The binder covers a mostly flat surface on the aspartic protease inhibitor from Cucumis, formed by several β-strands and the loops beside them. Valines, a tyrosine and small polar side chains line the strands, while the loops add isoleucine, leucine and serine. The 64-residue minibinder lays its first two helices across this face. Binding has not been measured, and all the structures and outcomes here come from computational prediction.

Target sequence: MADGTSIVIGTSNSITKDDPKVIEMAEYAIREQNQDLILNSVADGQIVKVFLSGNTYYNLVILAHHPHTFQGFYNATVLENTSKNVKVVVSFVPLP

Starting binder, which serves as the first baseline: MSEKYKEEDRRIIKLLAKILMNADDPKVREAILKDIESLVKTGGVGAVRRLLAVLREYVKEKNQ

Here is the predicted structure of the unmutated complex.
Amino acid sequence: MADGTSIVIGTSNSITKDDPKVIEMAEYAIREQNQDLILNSVADGQIVKVFLSGNTYYNLVILAHHPHTFQGFYNATVLENTSKNVKVVVSFVPLP
Amino acid sequence: MSEKYKEEDRRIIKLLAKILMNADDPKVREAILKDIESLVKTGGVGAVRRLLAVLREYVKEKNQ
């Protein structure tokens, strides 16, 4: 019912793995760690857009490695609001 | 269809709650909490209002 009883105020979508924007966010999250991490791929993720604020959350599962180790999984979340010039890593944690 | 959109809102709110719990920066916590508040106010779902009350207290405690 679109006549005022229910309003869609945000979206949540699974990522497209090769999306240049998703890769950009993963690389940004890695760079902000100030470590020698190298992105292998983005394995999974969700993009949440909140319409009222304009905030977009990229909640990603990435594969990355240091030069001397096997690749590992990380959960990286980036908050972006382009109209406010906001881009910040919310969290970056290793996954078991 | 209306129930489908309410379920989507609940899923978004729960995902944002998990994101909030992993955030270390107080300003980021407040931004995420504000987003959750806006979704709860618009969605009006009772179960997520209890979650919002818990998250408000959590953010107050962590940011002091």

What does L15I + D35S do? Binder Leu15 rests against target Gln46 and Val48, while Asp35, in helix 2, touches target Val50 and hydrogen-bonds to Ser53, Asn55 and Tyr57. Predicted binding is sharply reduced, and the mutant has no reliable placement on the target. Serine is shorter than aspartate and uncharged, so it may not sustain those bonds, although either change could be responsible.

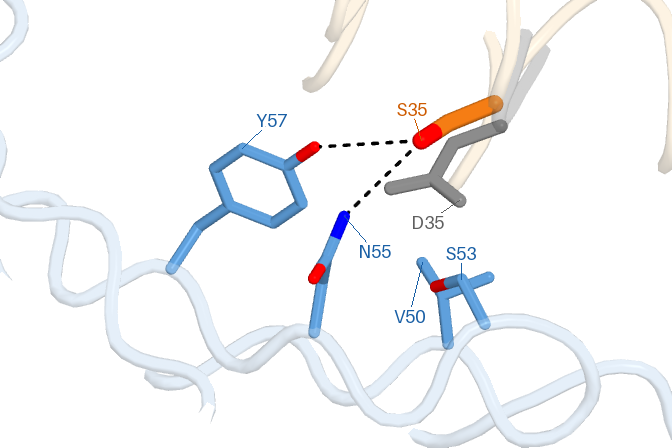
D35S beside target Val50, Ser53, Asn55 and Tyr57, with the old side chain gray, the new one orange and target residues blue. Throughout, dashed lines are the polar contacts of just the one model drawn; the discussion ignores those that don't recur across predictions.

How does E8Q + I12V + L15I compare? In helix 1, Glu8 grazes target Ser12, Ile12 lies on the target strand from Gly10 to Ser12, and Leu15 meets target Gln46 and Val48. Predicted binding is essentially unchanged. Gln8 makes only glancing contacts, Val12 keeps target Thr11 and Ser12, and Ile15 keeps leucine's partners. Since L15I is tolerated here, D35S becomes the likelier cause of the previous loss.

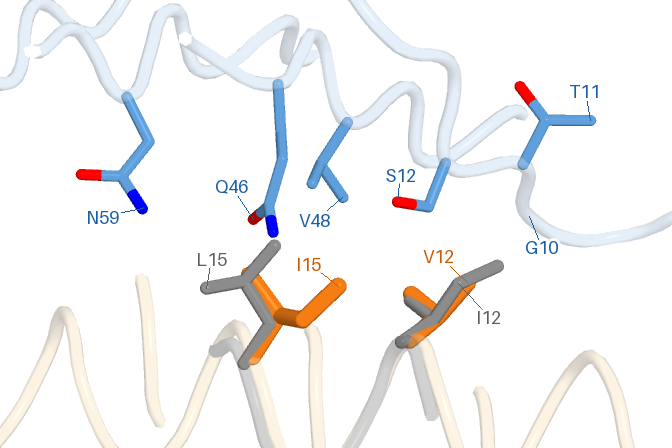
I12V and L15I with target Gly10, Thr11, Ser12, Gln46, Val48 and Asn59.

What follows from D9E + A31I + T42N? Binder Asp9 brushes target Ile7 and Ile9, Ala31 just reaches target Tyr57, and Thr42 sits against target Ile9. The combination is predicted to be neutral. Glu9 and Asn42 both lean on target Ile9, and Ile31 reaches target Leu79. Extra contact evidently does not guarantee a gain.

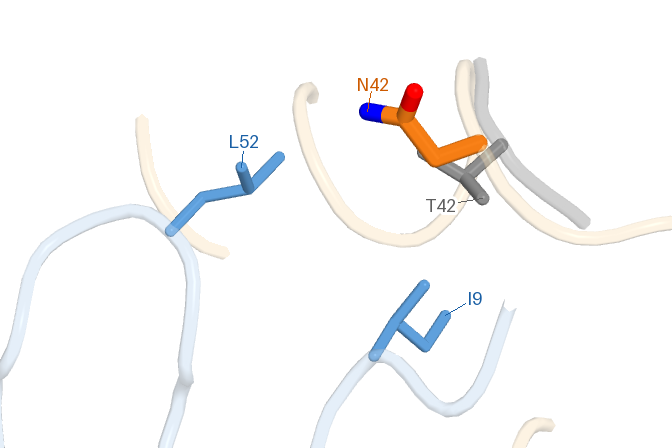
T42N near target Ile9 and Leu52.

How does Y5Q + L16K + D35I fare? Binder Tyr5 skims target Ser6 and Val8, Leu16 nestles against target Val48 and Tyr57, and Asp35 bonds to target Ser53, Asn55 and Tyr57. This mutant is predicted to bind far worse, with no dependable pose. Lysine brings charge to a nonpolar contact, and isoleucine's side chain cannot form hydrogen bonds. Either could plausibly explain the loss.

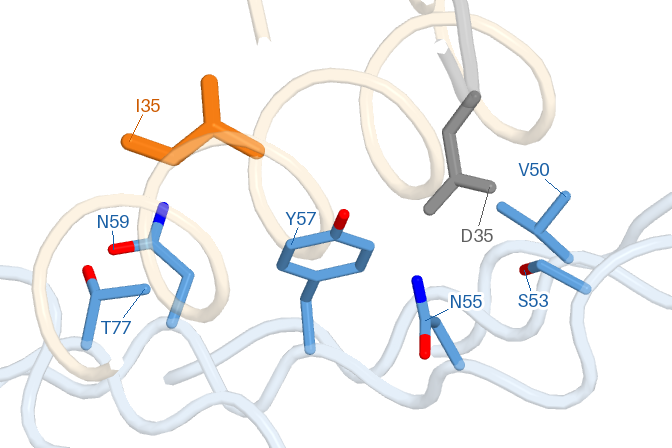
D35I laid onto the baseline pose, among target Val50, Ser53, Asn55, Tyr57, Asn59 and Thr77.

What happens with L15Y + D35S + L39H? Along with Asp35 and its hydrogen bonds, this replaces Leu15, which touches target Gln46 and Val48, and Leu39, which touches target Ile9. The changes are predicted to be strongly deleterious, and the binding position becomes uncertain. D35S is again a suspect, but the bulk of tyrosine or the polarity of histidine may contribute.

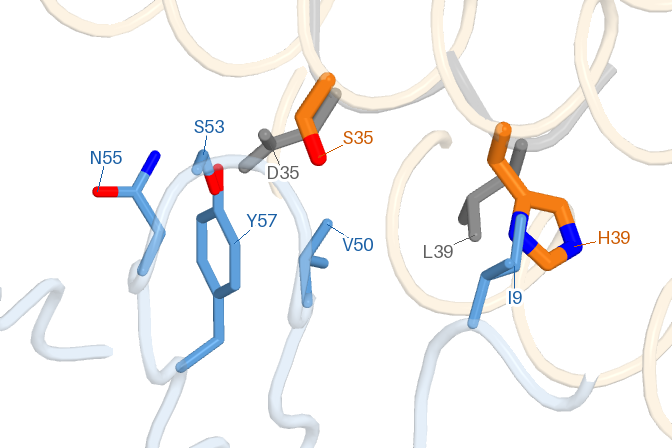
D35S and L39H overlaid on the baseline pose, with target Ile9, Val50, Ser53, Asn55 and Tyr57.

What is the effect of Y5E + G43A? Binder Tyr5 lightly touches target Ser6 and Val8, and Gly43 has no consistent partner. Predicted binding stays about level. Glu5 still grazes target Ser6, and Ala43 just reaches target Ile9. Both lie at the rim of the interface, where side chains probably have more freedom.

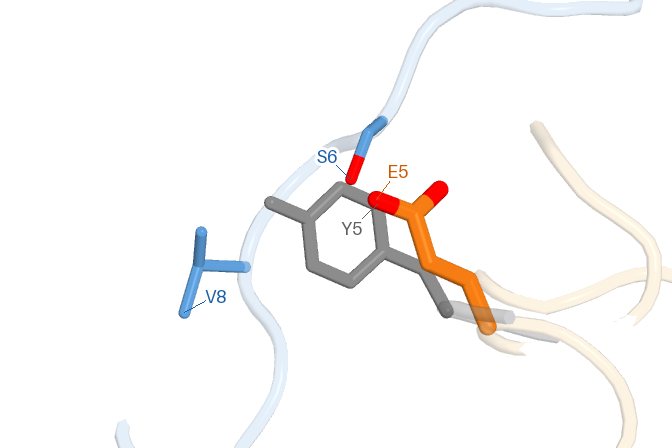
Y5E next to target Ser6 and Val8.

Where does I12V + I19M + L39I lead? Binder Ile12 covers target Gly10 to Ser12, Ile19 rests on target Tyr57, Asn59 and Thr77, and Leu39 meets target Ile9. The mutant is predicted to bind about as well as the baseline. Met19 retains isoleucine's partners, whereas Val12 and Ile39 merely brush target Val48 and Val50, respectively, and Leu15 leaves target Gln46. Preserving the nonpolar center may make this looser periphery affordable.

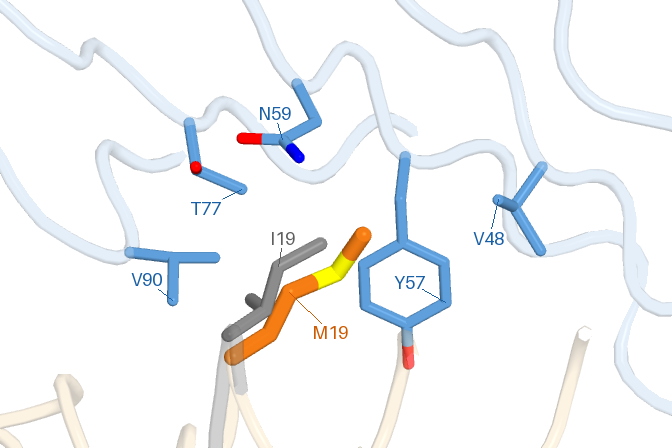
I19M with target Val48, Tyr57, Asn59, Thr77 and Val90.

What comes of E8D + L16E + I19Q? Binder Glu8 only grazes target Ser12, while Leu16 and Ile19 together cover target Val48, Tyr57, Asn59 and Thr77. Predicted binding falls steeply, and no convincing complex emerges. Burying glutamate and glutamine would strip away their water, probably without adequate replacement partners. This suggests that the patch prefers hydrocarbon side chains, though the individual changes cannot be separated.

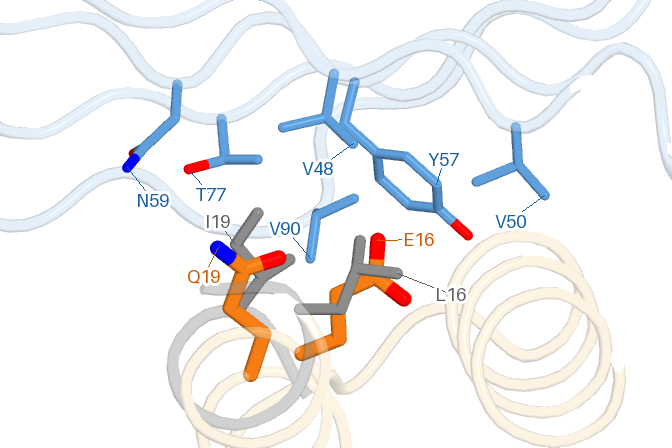
I19Q and L16E placed on the baseline pose, facing target Val48, Val50, Tyr57, Asn59, Thr77 and Val90.

How does the binder respond to E8S + D35S + L39M? Glu8 skims target Ser12, Asp35 bonds to target Ser53, Asn55 and Tyr57, and Leu39 lies against target Ile9. It is predicted to bind much worse. Ser35 still bonds to target Asn55 and Tyr57 but misses Ser53, Ser8 has no stable contact, and Met39 adds target Val50. Binder Ile19 and Ser38 gain target Val90 and Leu52, respectively, but Leu15 and Leu16 both leave target Val48, and Leu15 also loses Gln46. An incomplete polar anchor may be unsettling the packing.

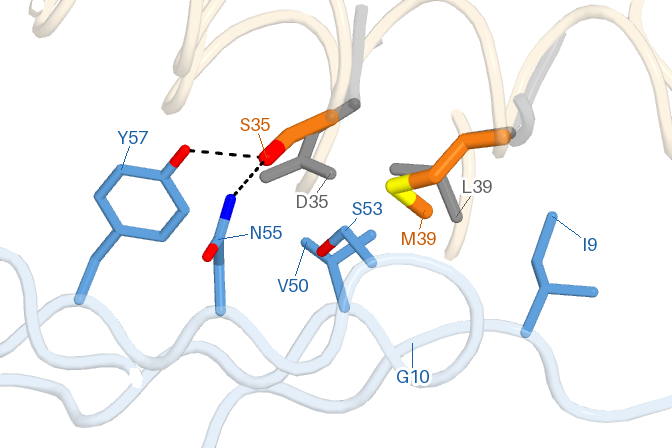
D35S and L39M with target Ile9, Gly10, Val50, Ser53, Asn55 and Tyr57.

What about E8S + I12F + D35E? Binder Glu8 and Ile12 lie along the target's Gly10 to Ser12 strand, and Asp35 engages target Val50, Ser53, Asn55 and Tyr57. Predicted binding is greatly reduced. Glu35 preserves the hydrogen bonds, but the binder shifts: Phe12 now meets target Ile9, Val48, Val50 and Tyr57, and both Leu15 and Leu16 come off target Val48. The large ring, the longer acid or both may displace the helices, so matching the bonding partners seems insufficient.

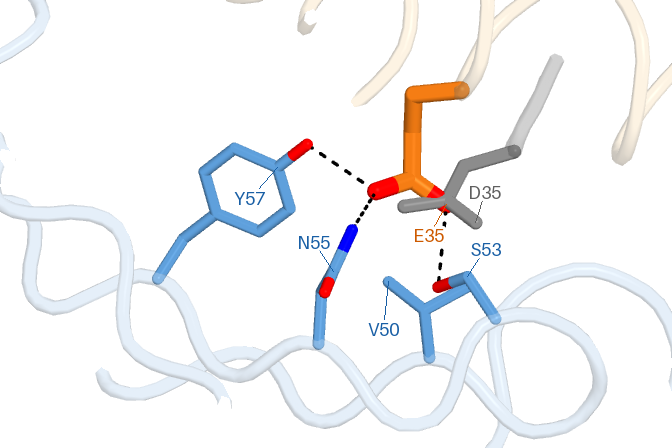
D35E beside target Val50, Ser53, Asn55 and Tyr57.

What does E8H + A23W + V28I bring? Binder Glu8 brushes target Ser12, Ala23 in the loop between the helices grazes target Val90, and Val28 sits on target Val88 and Val90. A strongly deleterious effect is predicted, with no trustworthy pose. Every replacement is larger, and crowding near the target valines, especially by tryptophan, is a possible cause.

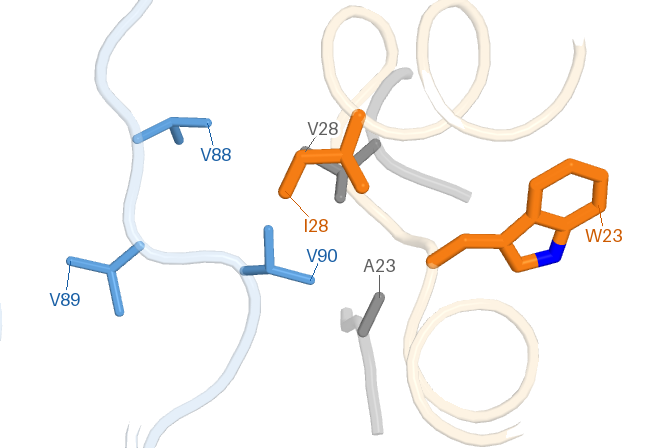
V28I and A23W near target Val88, Val89 and Val90.

How does Y5E + D9L + R11K turn out? These helix 1 residues make only light contacts: Tyr5 with target Ser6 and Val8, Asp9 with target Ile7 and Ile9, and Arg11 with target Ser12 and Gln46. Predicted binding is improved, and this mutant becomes the baseline. Leu9 settles against target Ile9, Glu5 grazes target Ser6, and Lys11 has no lasting contact. Glutamate at position 9 also reached that isoleucine without a gain, so leucine's nonpolar character may be what helps, but D9L is not tested alone.

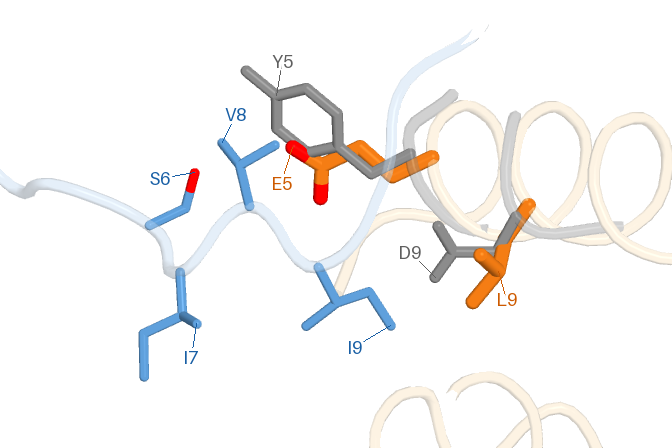
D9L and Y5E alongside target Ser6, Ile7, Val8 and Ile9.

What does E5K + L15F + A23L do to this baseline? Glu5 and Ala23 skim target Ser6 and Val90, respectively, and Leu15 contacts target Gln46 and Val48. The mutant is predicted to bind worse. Lys5 and Glu8 gain hydrogen bonds to the target backbone at Gly10 and Ser12, while Leu23 still only grazes Val90. Phe15 spreads over target Val48, Tyr57, Asn59 and Thr77, as Leu16 loses Val48 and Ile19 loses Asn59 and Thr77. The ring appears to take over its neighbors' surface, perhaps fitting it less well.

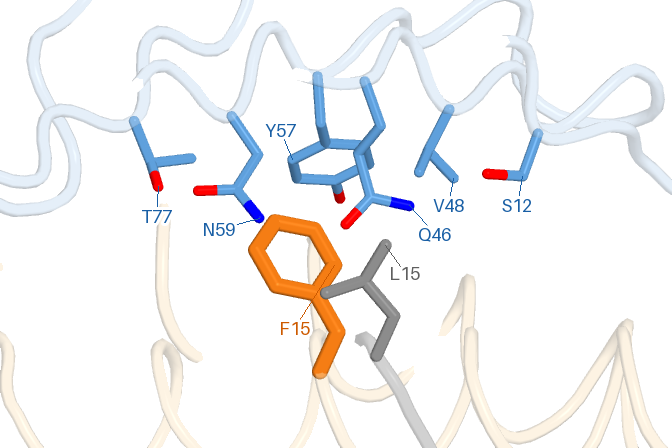
L15F with target Ser12, Gln46, Val48, Tyr57, Asn59 and Thr77.

What is the result of I12V + V48S? Binder Ile12 now rests on target Thr11 and Ser12, and the binder's own Val48, in helix 3, makes no regular contact with the target. The pair is predicted to be beneficial and is carried into the baseline. Val12 keeps the same partners, and Ser48 stays clear of the interface. The contacts do not explain the gain, and earlier mutants containing I12V were neutral.

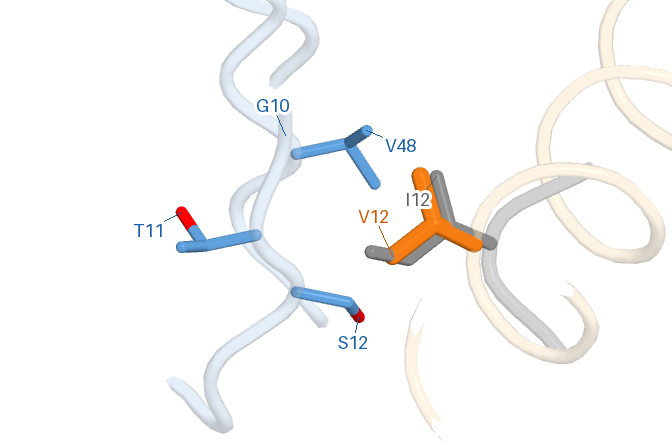
I12V against target Gly10, Thr11, Ser12 and Val48.

How does D25S + L39I + T42K perform? Binder Asp25, in a loop, has no consistent partner, Leu39 touches target Ile9 and Val50, and Thr42 touches target Ile9 and Leu52. Predicted binding is effectively unchanged, so the baseline stands. Ile39 and Lys42 inherit those contacts, lysine probably through its hydrocarbon stem. Binder Leu9 also gains target Gly10, and Asp24 forms a backbone hydrogen bond with target Val90, without a net benefit.

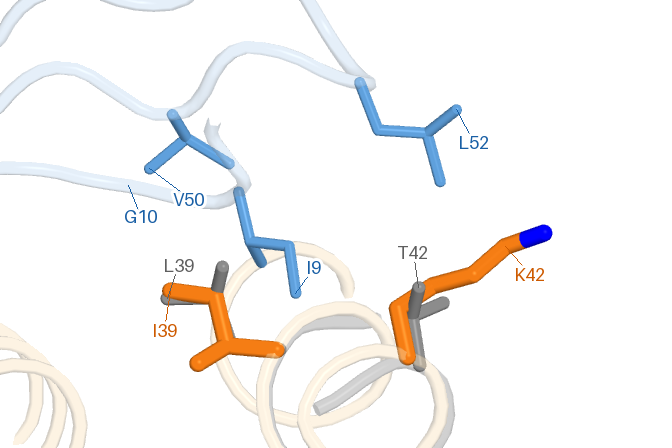
L39I and T42K with target Ile9, Gly10, Val50 and Leu52.

What happens under R10E + V12I + I19M? Binder Arg10 has no stable target contact, Val12 lies on target Thr11 and Ser12, and Ile19 covers target Tyr57, Asn59 and Thr77. The predicted effect is neutral, and the changes are not kept. Glu10 remains free, Ile12 adds target Gly10, and Met19 again matches isoleucine's contacts. Leu15 loses target Gln46 and Val48 at no evident net cost, which suggests that these contacts are dispensable here.

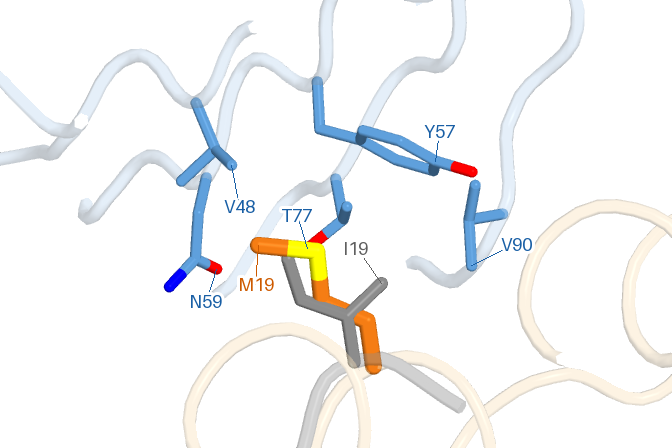
I19M facing target Val48, Tyr57, Asn59, Thr77 and Val90.

The best design carries Y5E + D9L + R11K + I12V + V48S. It is predicted to bind far better than the starting binder, with a confidently modelled interface.

Final sequence: MSEKEKEELRKVIKLLAKILMNADDPKVREAILKDIESLVKTGGVGASRRLLAVLREYVKEKNQ

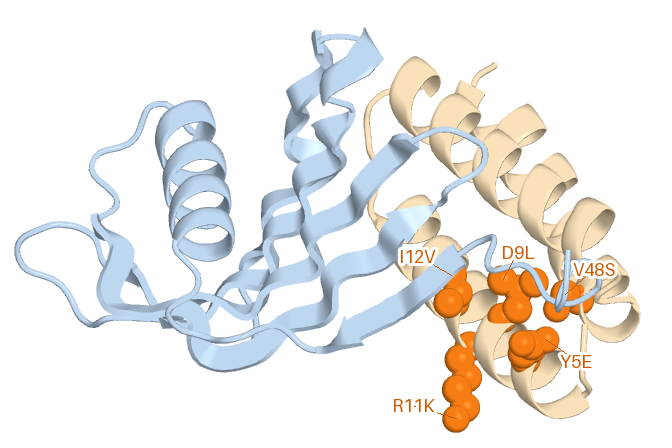
The final complex, with the target pale blue, the binder pale orange and side chains that differ from the start as orange spheres.

The predictions favor a binder that surrounds target Tyr57 with nonpolar packing and a short, charged hydrogen-bond acceptor. Aspartate at binder position 35 supplies the bonds to target Ser53, Asn55 and Tyr57. Every mutant replacing it is predicted to bind far worse, although each carries other changes too. Binder Leu16, Ile19 and Ile32 provide the packing, with methionine tolerated at 19. Leucine or isoleucine suits position 15, and valine or isoleucine suits position 12.

Toward the edges, the predictions favor covering target Ile9 with leucine at binder position 9 and leucine or isoleucine at 39, while position 42 accepts several polar side chains. Binder Val28 covers target Val88 and Val90. On the evidence of these combined changes, it is best to avoid charged or polar residues at binder positions 16 and 19, aromatic rings at 12 and 15, and added bulk around 23 and 28.